# Side-chain changes in a minibinder against a bacterial de-N-acetylase

A tryptophan on a helix, flanked by leucine and arginine, was the landmark of this site on a GlcNAc-PI de-N-acetylase family protein from Xanthomonadaceae. Beyond it stretched a helical surface rich in leucine and alanine, faced by a 63-residue minibinder with four strands.

Target sequence: MRSDVSAQPAPPLLAVFVHPDDEFAAFPWLRRALAEGRAVDAVWLTDGGWGGQDMARRRAESVAVLSALGMDPARMHFCGEQWGIADGGLHLRLDEAVPRALERFGSVRGGEVLMPAWEGGHHDHDAGHLVGIAVAQARGARMWQFSLYHGEGLRGPWFKVLSPLPANGASEVLPTTLGERLRYAAACLAYRSQWKSFVGLLPFYLWRMLGADAFRRQPVDPRRTAQRPHAGPMLYERRGGPSWAEFAAATAAHRQA

Starting binder sequence: GSRVPTSFKKTFKDKDGDDVLLDVYITIDRYDHDPDDPDDPTFIMTVTVKSKKGTKKYTFVVL

All structures and binding outcomes here were predicted by computation, and none was measured.

At the start, the binder's first strand lay against target Pro203, Leu206, Trp207 and Leu210. Its third and fourth strands covered the helix bearing Leu182, Ala186 and Leu189, while its loops reached target Arg57 and Arg192. A script chose the changes, and each candidate was compared with the working design, the best one up to that point.

## F12Y+Y58N+V62I

F12Y+Y58N+V62I was predicted to bind worse than the starting design. On the binder's fourth strand, Tyr58 had rested against target Leu178, Gly179 and Leu182, and Val62 against Ala186, Leu189 and Ala190. Phe12, on the first strand, had no steady contact. The candidate could not be placed reliably, so a loss of nonpolar cover with the small, polar Asn58 was only one possible cause.

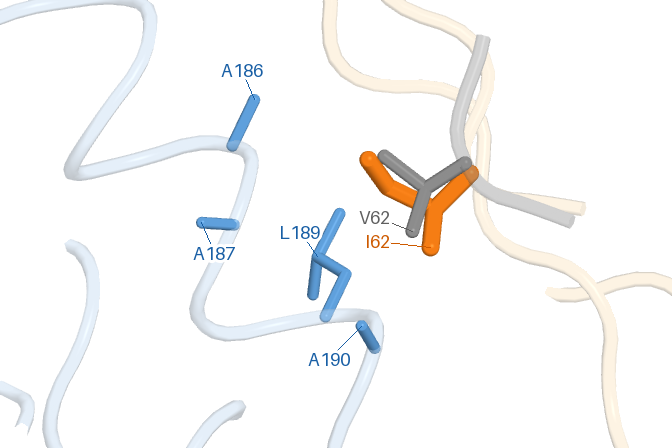
V62I is shown near target Ala186, Leu189 and Ala190, with the old side chain gray, the new one orange and the target's residues blue. Throughout, dashed lines are the polar contacts of just the one model drawn; some don't hold up in repeat predictions, and the text doesn't count them.

## K10L+D40E

K10L+D40E came out behind in the prediction. Binder Lys10, on the first strand, had hydrogen-bonded to the backbone of target Trp207 and leaned on Trp207 and Leu210, despite the like charge of Arg208 nearby. The binder's loop residue Asp40 had formed a salt bridge with target Arg192. The new arrangement was uncertain, but glutamate kept the charge whereas leucine's side chain could not hydrogen-bond, making K10L the likelier cause.

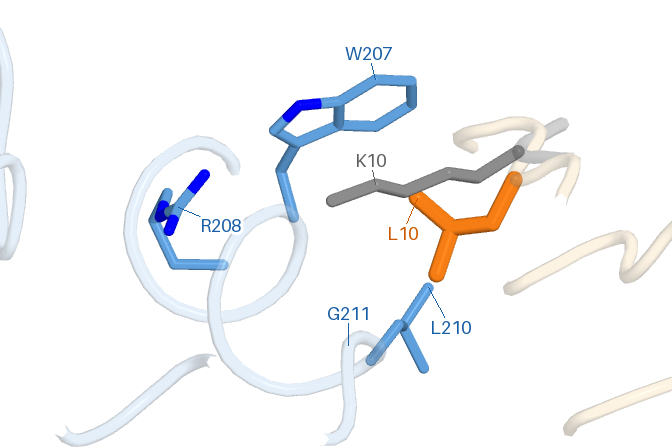
K10L is laid onto the earlier design's pose beside target Trp207, Arg208 and Leu210.

## F8K+K10Q

Predicted binding was reduced by F8K+K10Q. The ring of binder Phe8, on the first strand, had nestled against target Leu206, Trp207 and Leu210. No dependable complex emerged. A charge probably suited that oily patch poorly, although replacing Lys10 with the shorter glutamine could also have contributed.

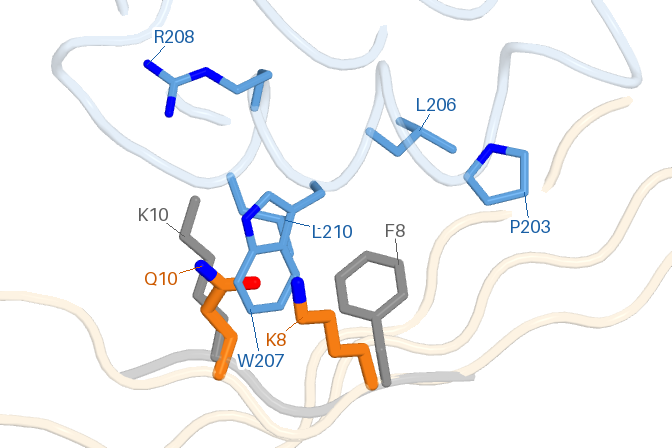
F8K and K10Q are overlaid on the earlier design's pose near target Leu206, Trp207 and Leu210.

## V62Q

V62Q alone was predicted to be deleterious. Binder Val62 had fitted against target Ala186, Leu189 and Ala190, where the small alanines allowed a close approach. Glutamine's contacts remained unresolved, but its longer, polar side chain plausibly matched this surface less well than compact valine.

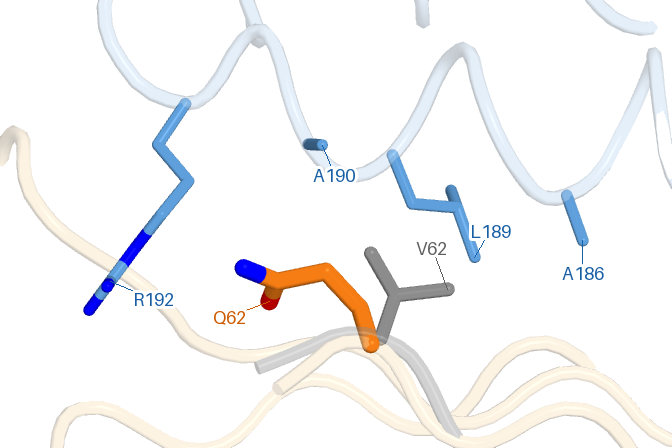
V62Q appears with target Ala186, Leu189, Ala190 and Arg192.

## F8I+V24K

F8I+V24K ranked far worse. Binder Phe8 and the second strand's Val24 had both touched target Leu210. Removing an aromatic ring and adding a charge beside the same leucine may have disrupted the patch, though there was no trustworthy model to confirm it.

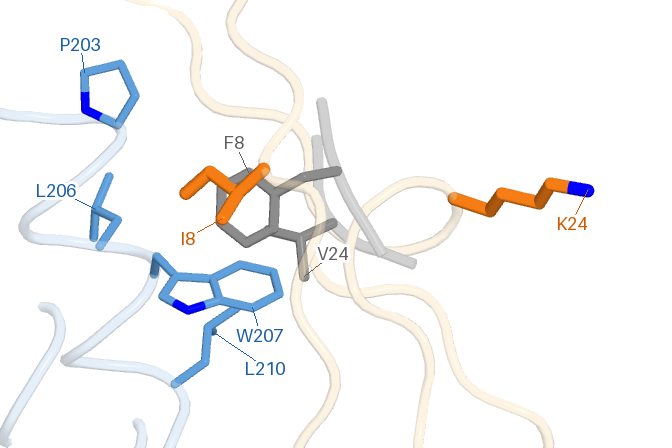
F8I and V24K are placed on the earlier design's pose by target Leu206, Trp207 and Leu210.

## V47I+L63N

V47I+L63N was predicted to bind better and became the working design. On the binder's third strand, Ile47 kept valine's contact with target Leu182. At the binder's tail, Asn63 kept the backbone hydrogen bond to target Arg192.

Isoleucine's extra carbon may have tightened the fit, or a polar residue may have suited the chain end. The contacts did not settle this, and elsewhere binder Val24 actually lost touch with target Leu210, as did binder Tyr58 with target Leu178.

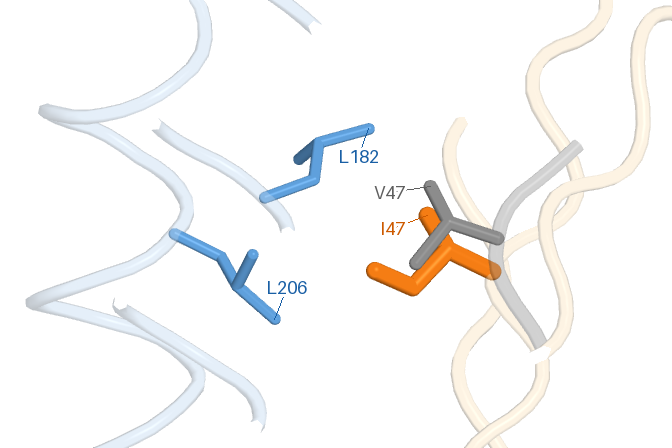
V47I is shown beside target Leu182 and Leu206.

## F8M+F12Y+M45I

F8M+F12Y+M45I fell far behind the new working design in the prediction. Binder Phe8 had contacted target Pro203, Leu206, Trp207 and Leu210, and binder Phe12 had by now settled against Leu210 and Gly211. Met45, on the binder's third strand, had covered target Ala185, Ala186 and Leu189. With no reliable placement, the lost ring, the added hydroxyl and the exchange of flexible methionine for branched isoleucine all remained suspects.

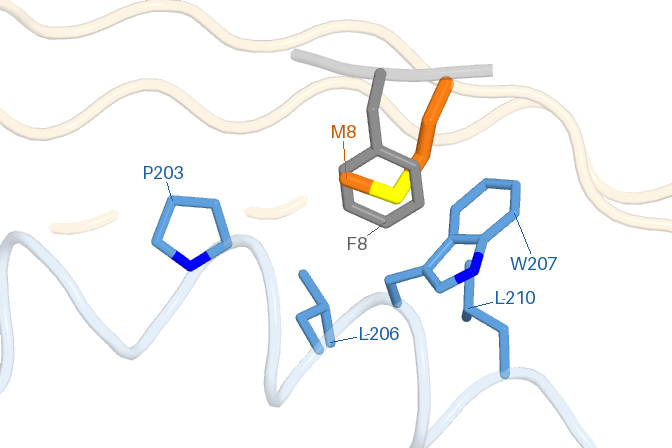
F8M appears among target Pro203, Leu206, Trp207 and Leu210.

## K10V+N63W

K10V+N63W was predicted to be strongly deleterious. Binder Lys10 had reached the backbone of target Trp207, a bond that valine's side chain could not make. Binder Asn63 had held target Arg192 by a backbone bond, which tryptophan could in principle keep, though its bulk might have interfered. The modelled complex was too uncertain to separate these effects.

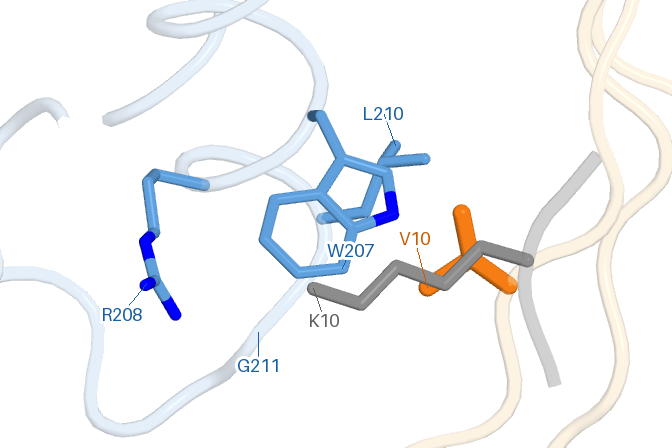
K10V is drawn with target Trp207, Arg208, Leu210 and Gly211.

## D40N+P41I+F43A

Predicted binding was greatly reduced with D40N+P41I+F43A. Target Arg192 had made a salt bridge with binder Asp40, plus packing and a backbone hydrogen bond with Pro41 at the start of the binder's third strand. Farther along that strand, Phe43 had lain against target Leu189 and Trp195. The new contacts could not be established, but alanine would probably have left a gap where the ring had been.

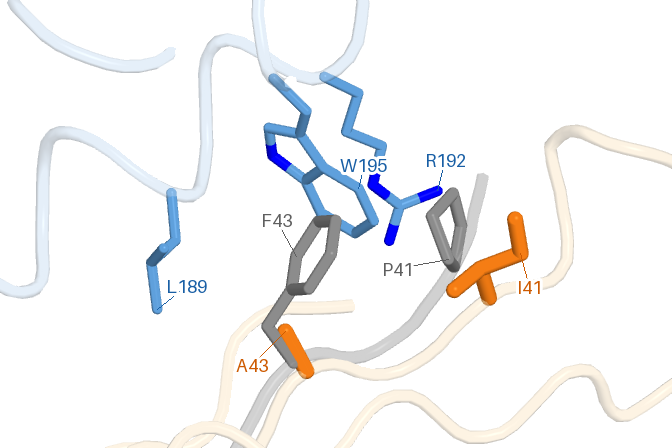
F43A and P41I are shown near target Leu189, Arg192 and Trp195.

## F43L

The single change F43L ranked far worse. Binder Phe43 had spanned target Leu189 and Trp195, and the leucine version found no convincing position on the target. Since leucine was also hydrophobic, the result suggested that this spot needed the reach or flat face of a ring.

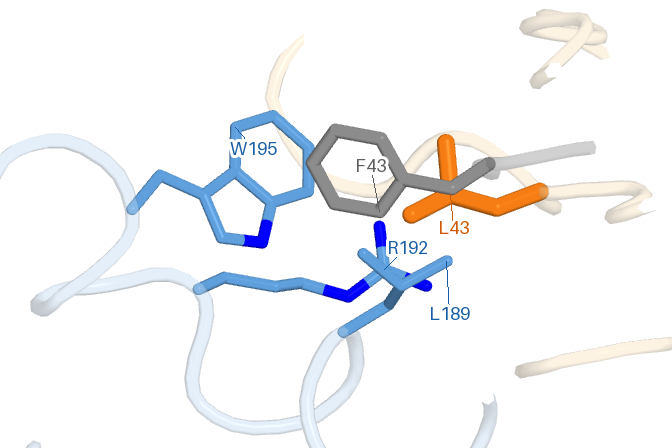
F43L appears beside target Leu189, Arg192 and Trp195.

## D39Y+P41E

D39Y+P41E was predicted to bind much worse. The binder's loop residue Asp39 had touched target Arg57 and made a backbone hydrogen bond to it, while binder Pro41 did the same with target Arg192. The candidate's geometry was unclear. Tyrosine removed a negative charge near an arginine, and glutamate may have replaced proline's packing poorly.

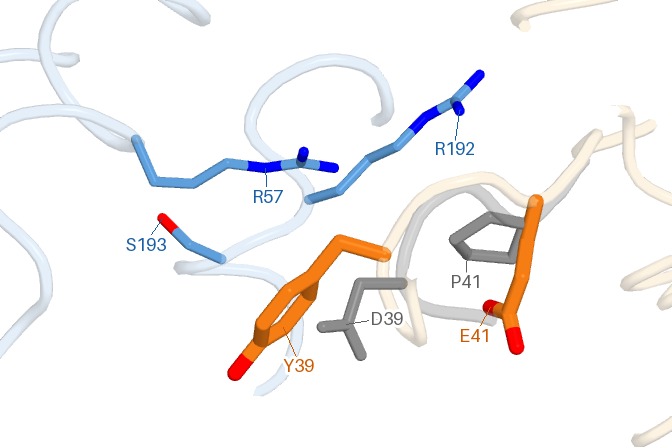
D39Y and P41E are drawn with target Arg57, Arg192 and Ser193.

## T6F

T6F came out ahead in the prediction and was carried forward. On the binder's first strand, Thr6 had touched only target Pro203, whereas Phe6 also reached Leu202 and Leu206. Binder Met45 gained contact with target Leu202 as well. The gain belonged to this one change, most likely because the ring covered nonpolar surface beyond threonine's reach.

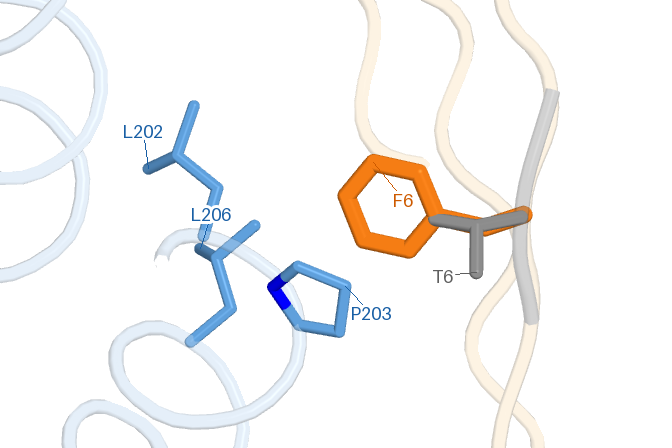
T6F is shown against target Leu202, Pro203 and Leu206.

## P38D+D40N

P38D+D40N was predicted to be about neutral, so the working design stayed as it was. Position 38 in the binder's loop had no lasting target contact as either proline or aspartate. Binder Asn40 gave up the salt bridge and only grazed target Arg192. That bridge therefore seemed to matter little, unless the new charge at position 38 compensated for it.

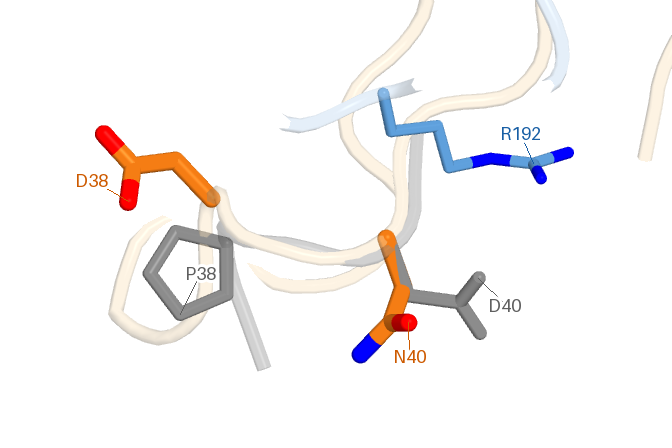
D40N and P38D appear with target Arg192.

## K10I+R30W

K10I+R30W ranked far below the working design. Binder Lys10 had bonded to the backbone of target Trp207 and rested on Trp207 and Leu210, while Arg30, on the binder's second strand, had only brushed target Trp195. No reliable structure resulted. Losing the lysine's bond was again a plausible cause, though the bulky new tryptophan could not be excluded.

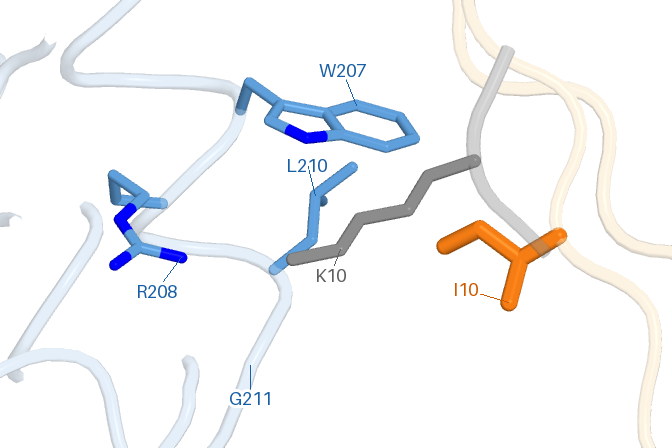
K10I is shown near target Trp207, Arg208 and Leu210.

## V49I+F60Y

Predicted binding was improved by V49I+F60Y, and both changes entered the working design. On the binder's third strand, Val49 had made no steady contact, while Ile49 lightly touched target Leu178, Leu182 and Leu210. On its fourth, Tyr60 lay against target Leu182, Arg183 and Ala186, just as phenylalanine had. Isoleucine's added reach may have helped, but such small differences did not clearly explain the gain.

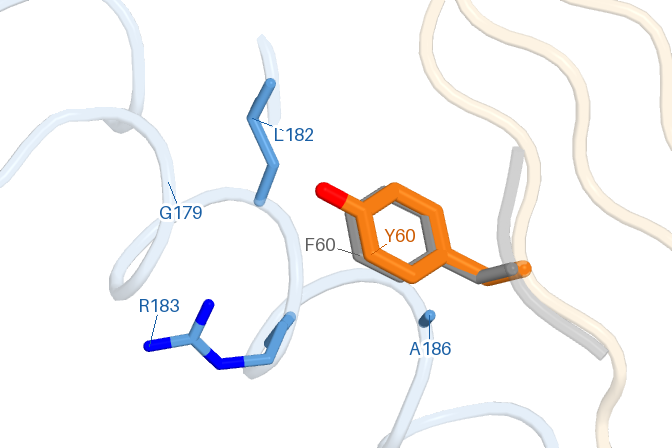
F60Y is drawn beside target Leu182, Arg183 and Ala186.

## F12V+P41V+Y60F

F12V+P41V+Y60F was predicted to be beneficial and was kept. Binder Val12 retained contact with target Leu210 but not Gly211. Binder Val41 still leaned on target Arg192 without proline's backbone hydrogen bond, and the restored Phe60 kept the same partners as tyrosine.

Nearby, binder Asp39 switched its backbone hydrogen bond from target Arg57 to Arg192 and came close to the like charge of target Glu61. Removing proline may have let the loop settle differently, but no change could be credited individually.

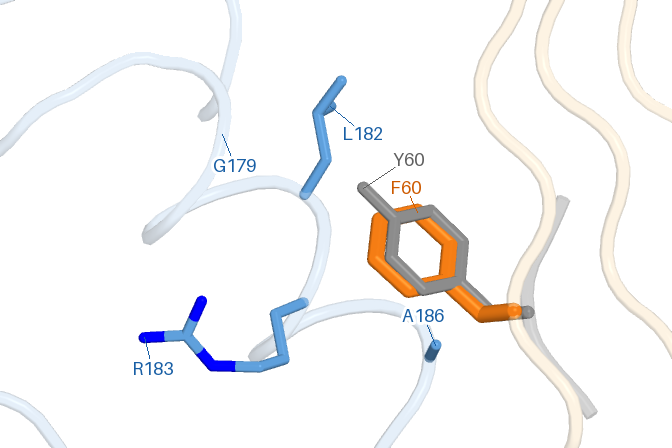
Y60F appears against target Leu182, Arg183 and Ala186.

## F6Y+I28W

F6Y+I28W came out far behind in the prediction. Binder Tyr6 touched only target Pro203, losing phenylalanine's contacts with Leu202 and Leu206. On the binder's second strand, Ile28 had sat against target Leu189, whereas Trp28 merely skimmed Leu189 and Val199. Binder Val24 regained target Leu210, but binder Asp39 lost its bond to Arg192. The added hydroxyl, the large indole or both may have pushed the sheet out of position.

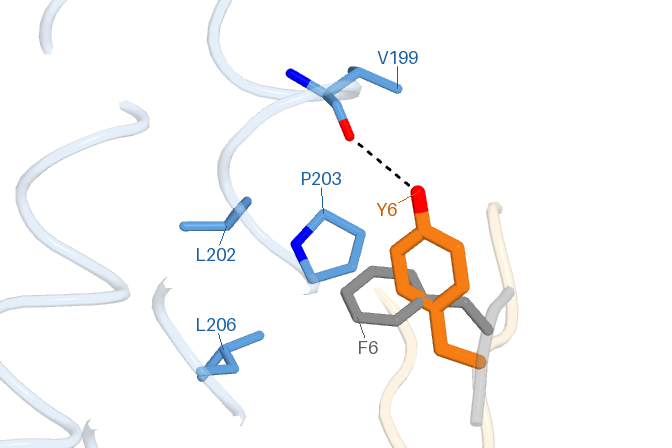
F6Y is shown with target Val199, Leu202, Pro203 and Leu206.

## The final design

The best design overall was the working design left by F12V+P41V+Y60F. It differed from the start by T6F+F12V+P41V+V47I+V49I+L63N and was predicted to bind far better, with a confidently modelled interface.

Final binder sequence: GSRVPFSFKKTVKDKDGDDVLLDVYITIDRYDHDPDDPDDVTFIMTITIKSKKGTKKYTFVVN

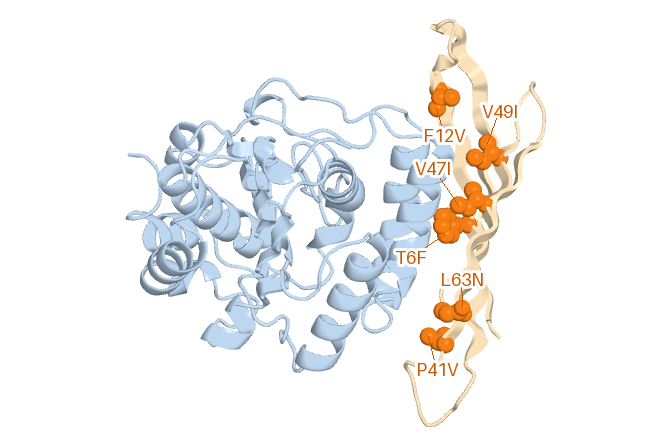
The whole final complex is shown with the target pale blue, the binder pale orange and the side chains that differ from the start as orange spheres.

## What this target wanted from a binder

The predictions favored broad nonpolar cover of the target's helices. Single changes gave the clearest evidence: phenylalanine over threonine at binder position 6, against target Leu202, Pro203 and Leu206; phenylalanine over leucine at 43, against Leu189 and Trp195; and valine over glutamine at 62, against Ala186, Leu189 and Ala190.

Around target Trp207, the favored designs kept binder Phe8 for packing and Lys10 for its hydrogen bond. Every candidate replacing either ranked lower, though always with other changes present. Binder Met45, Ile47, Tyr58 and an aromatic ring at 60 covered the helix bearing target Leu182, with both phenylalanine and tyrosine appearing at 60 in improved candidates. At target Arg192, the best design used backbone hydrogen bonds from binder Asp39 and Asn63 and packing from Val41, while the Asp40 salt bridge appeared dispensable.

The predictions argued against putting polar or charged side chains on the nonpolar patches, against removing the rings at binder positions 8 and 43, and against pairing tyrosine at 6 with tryptophan at 28.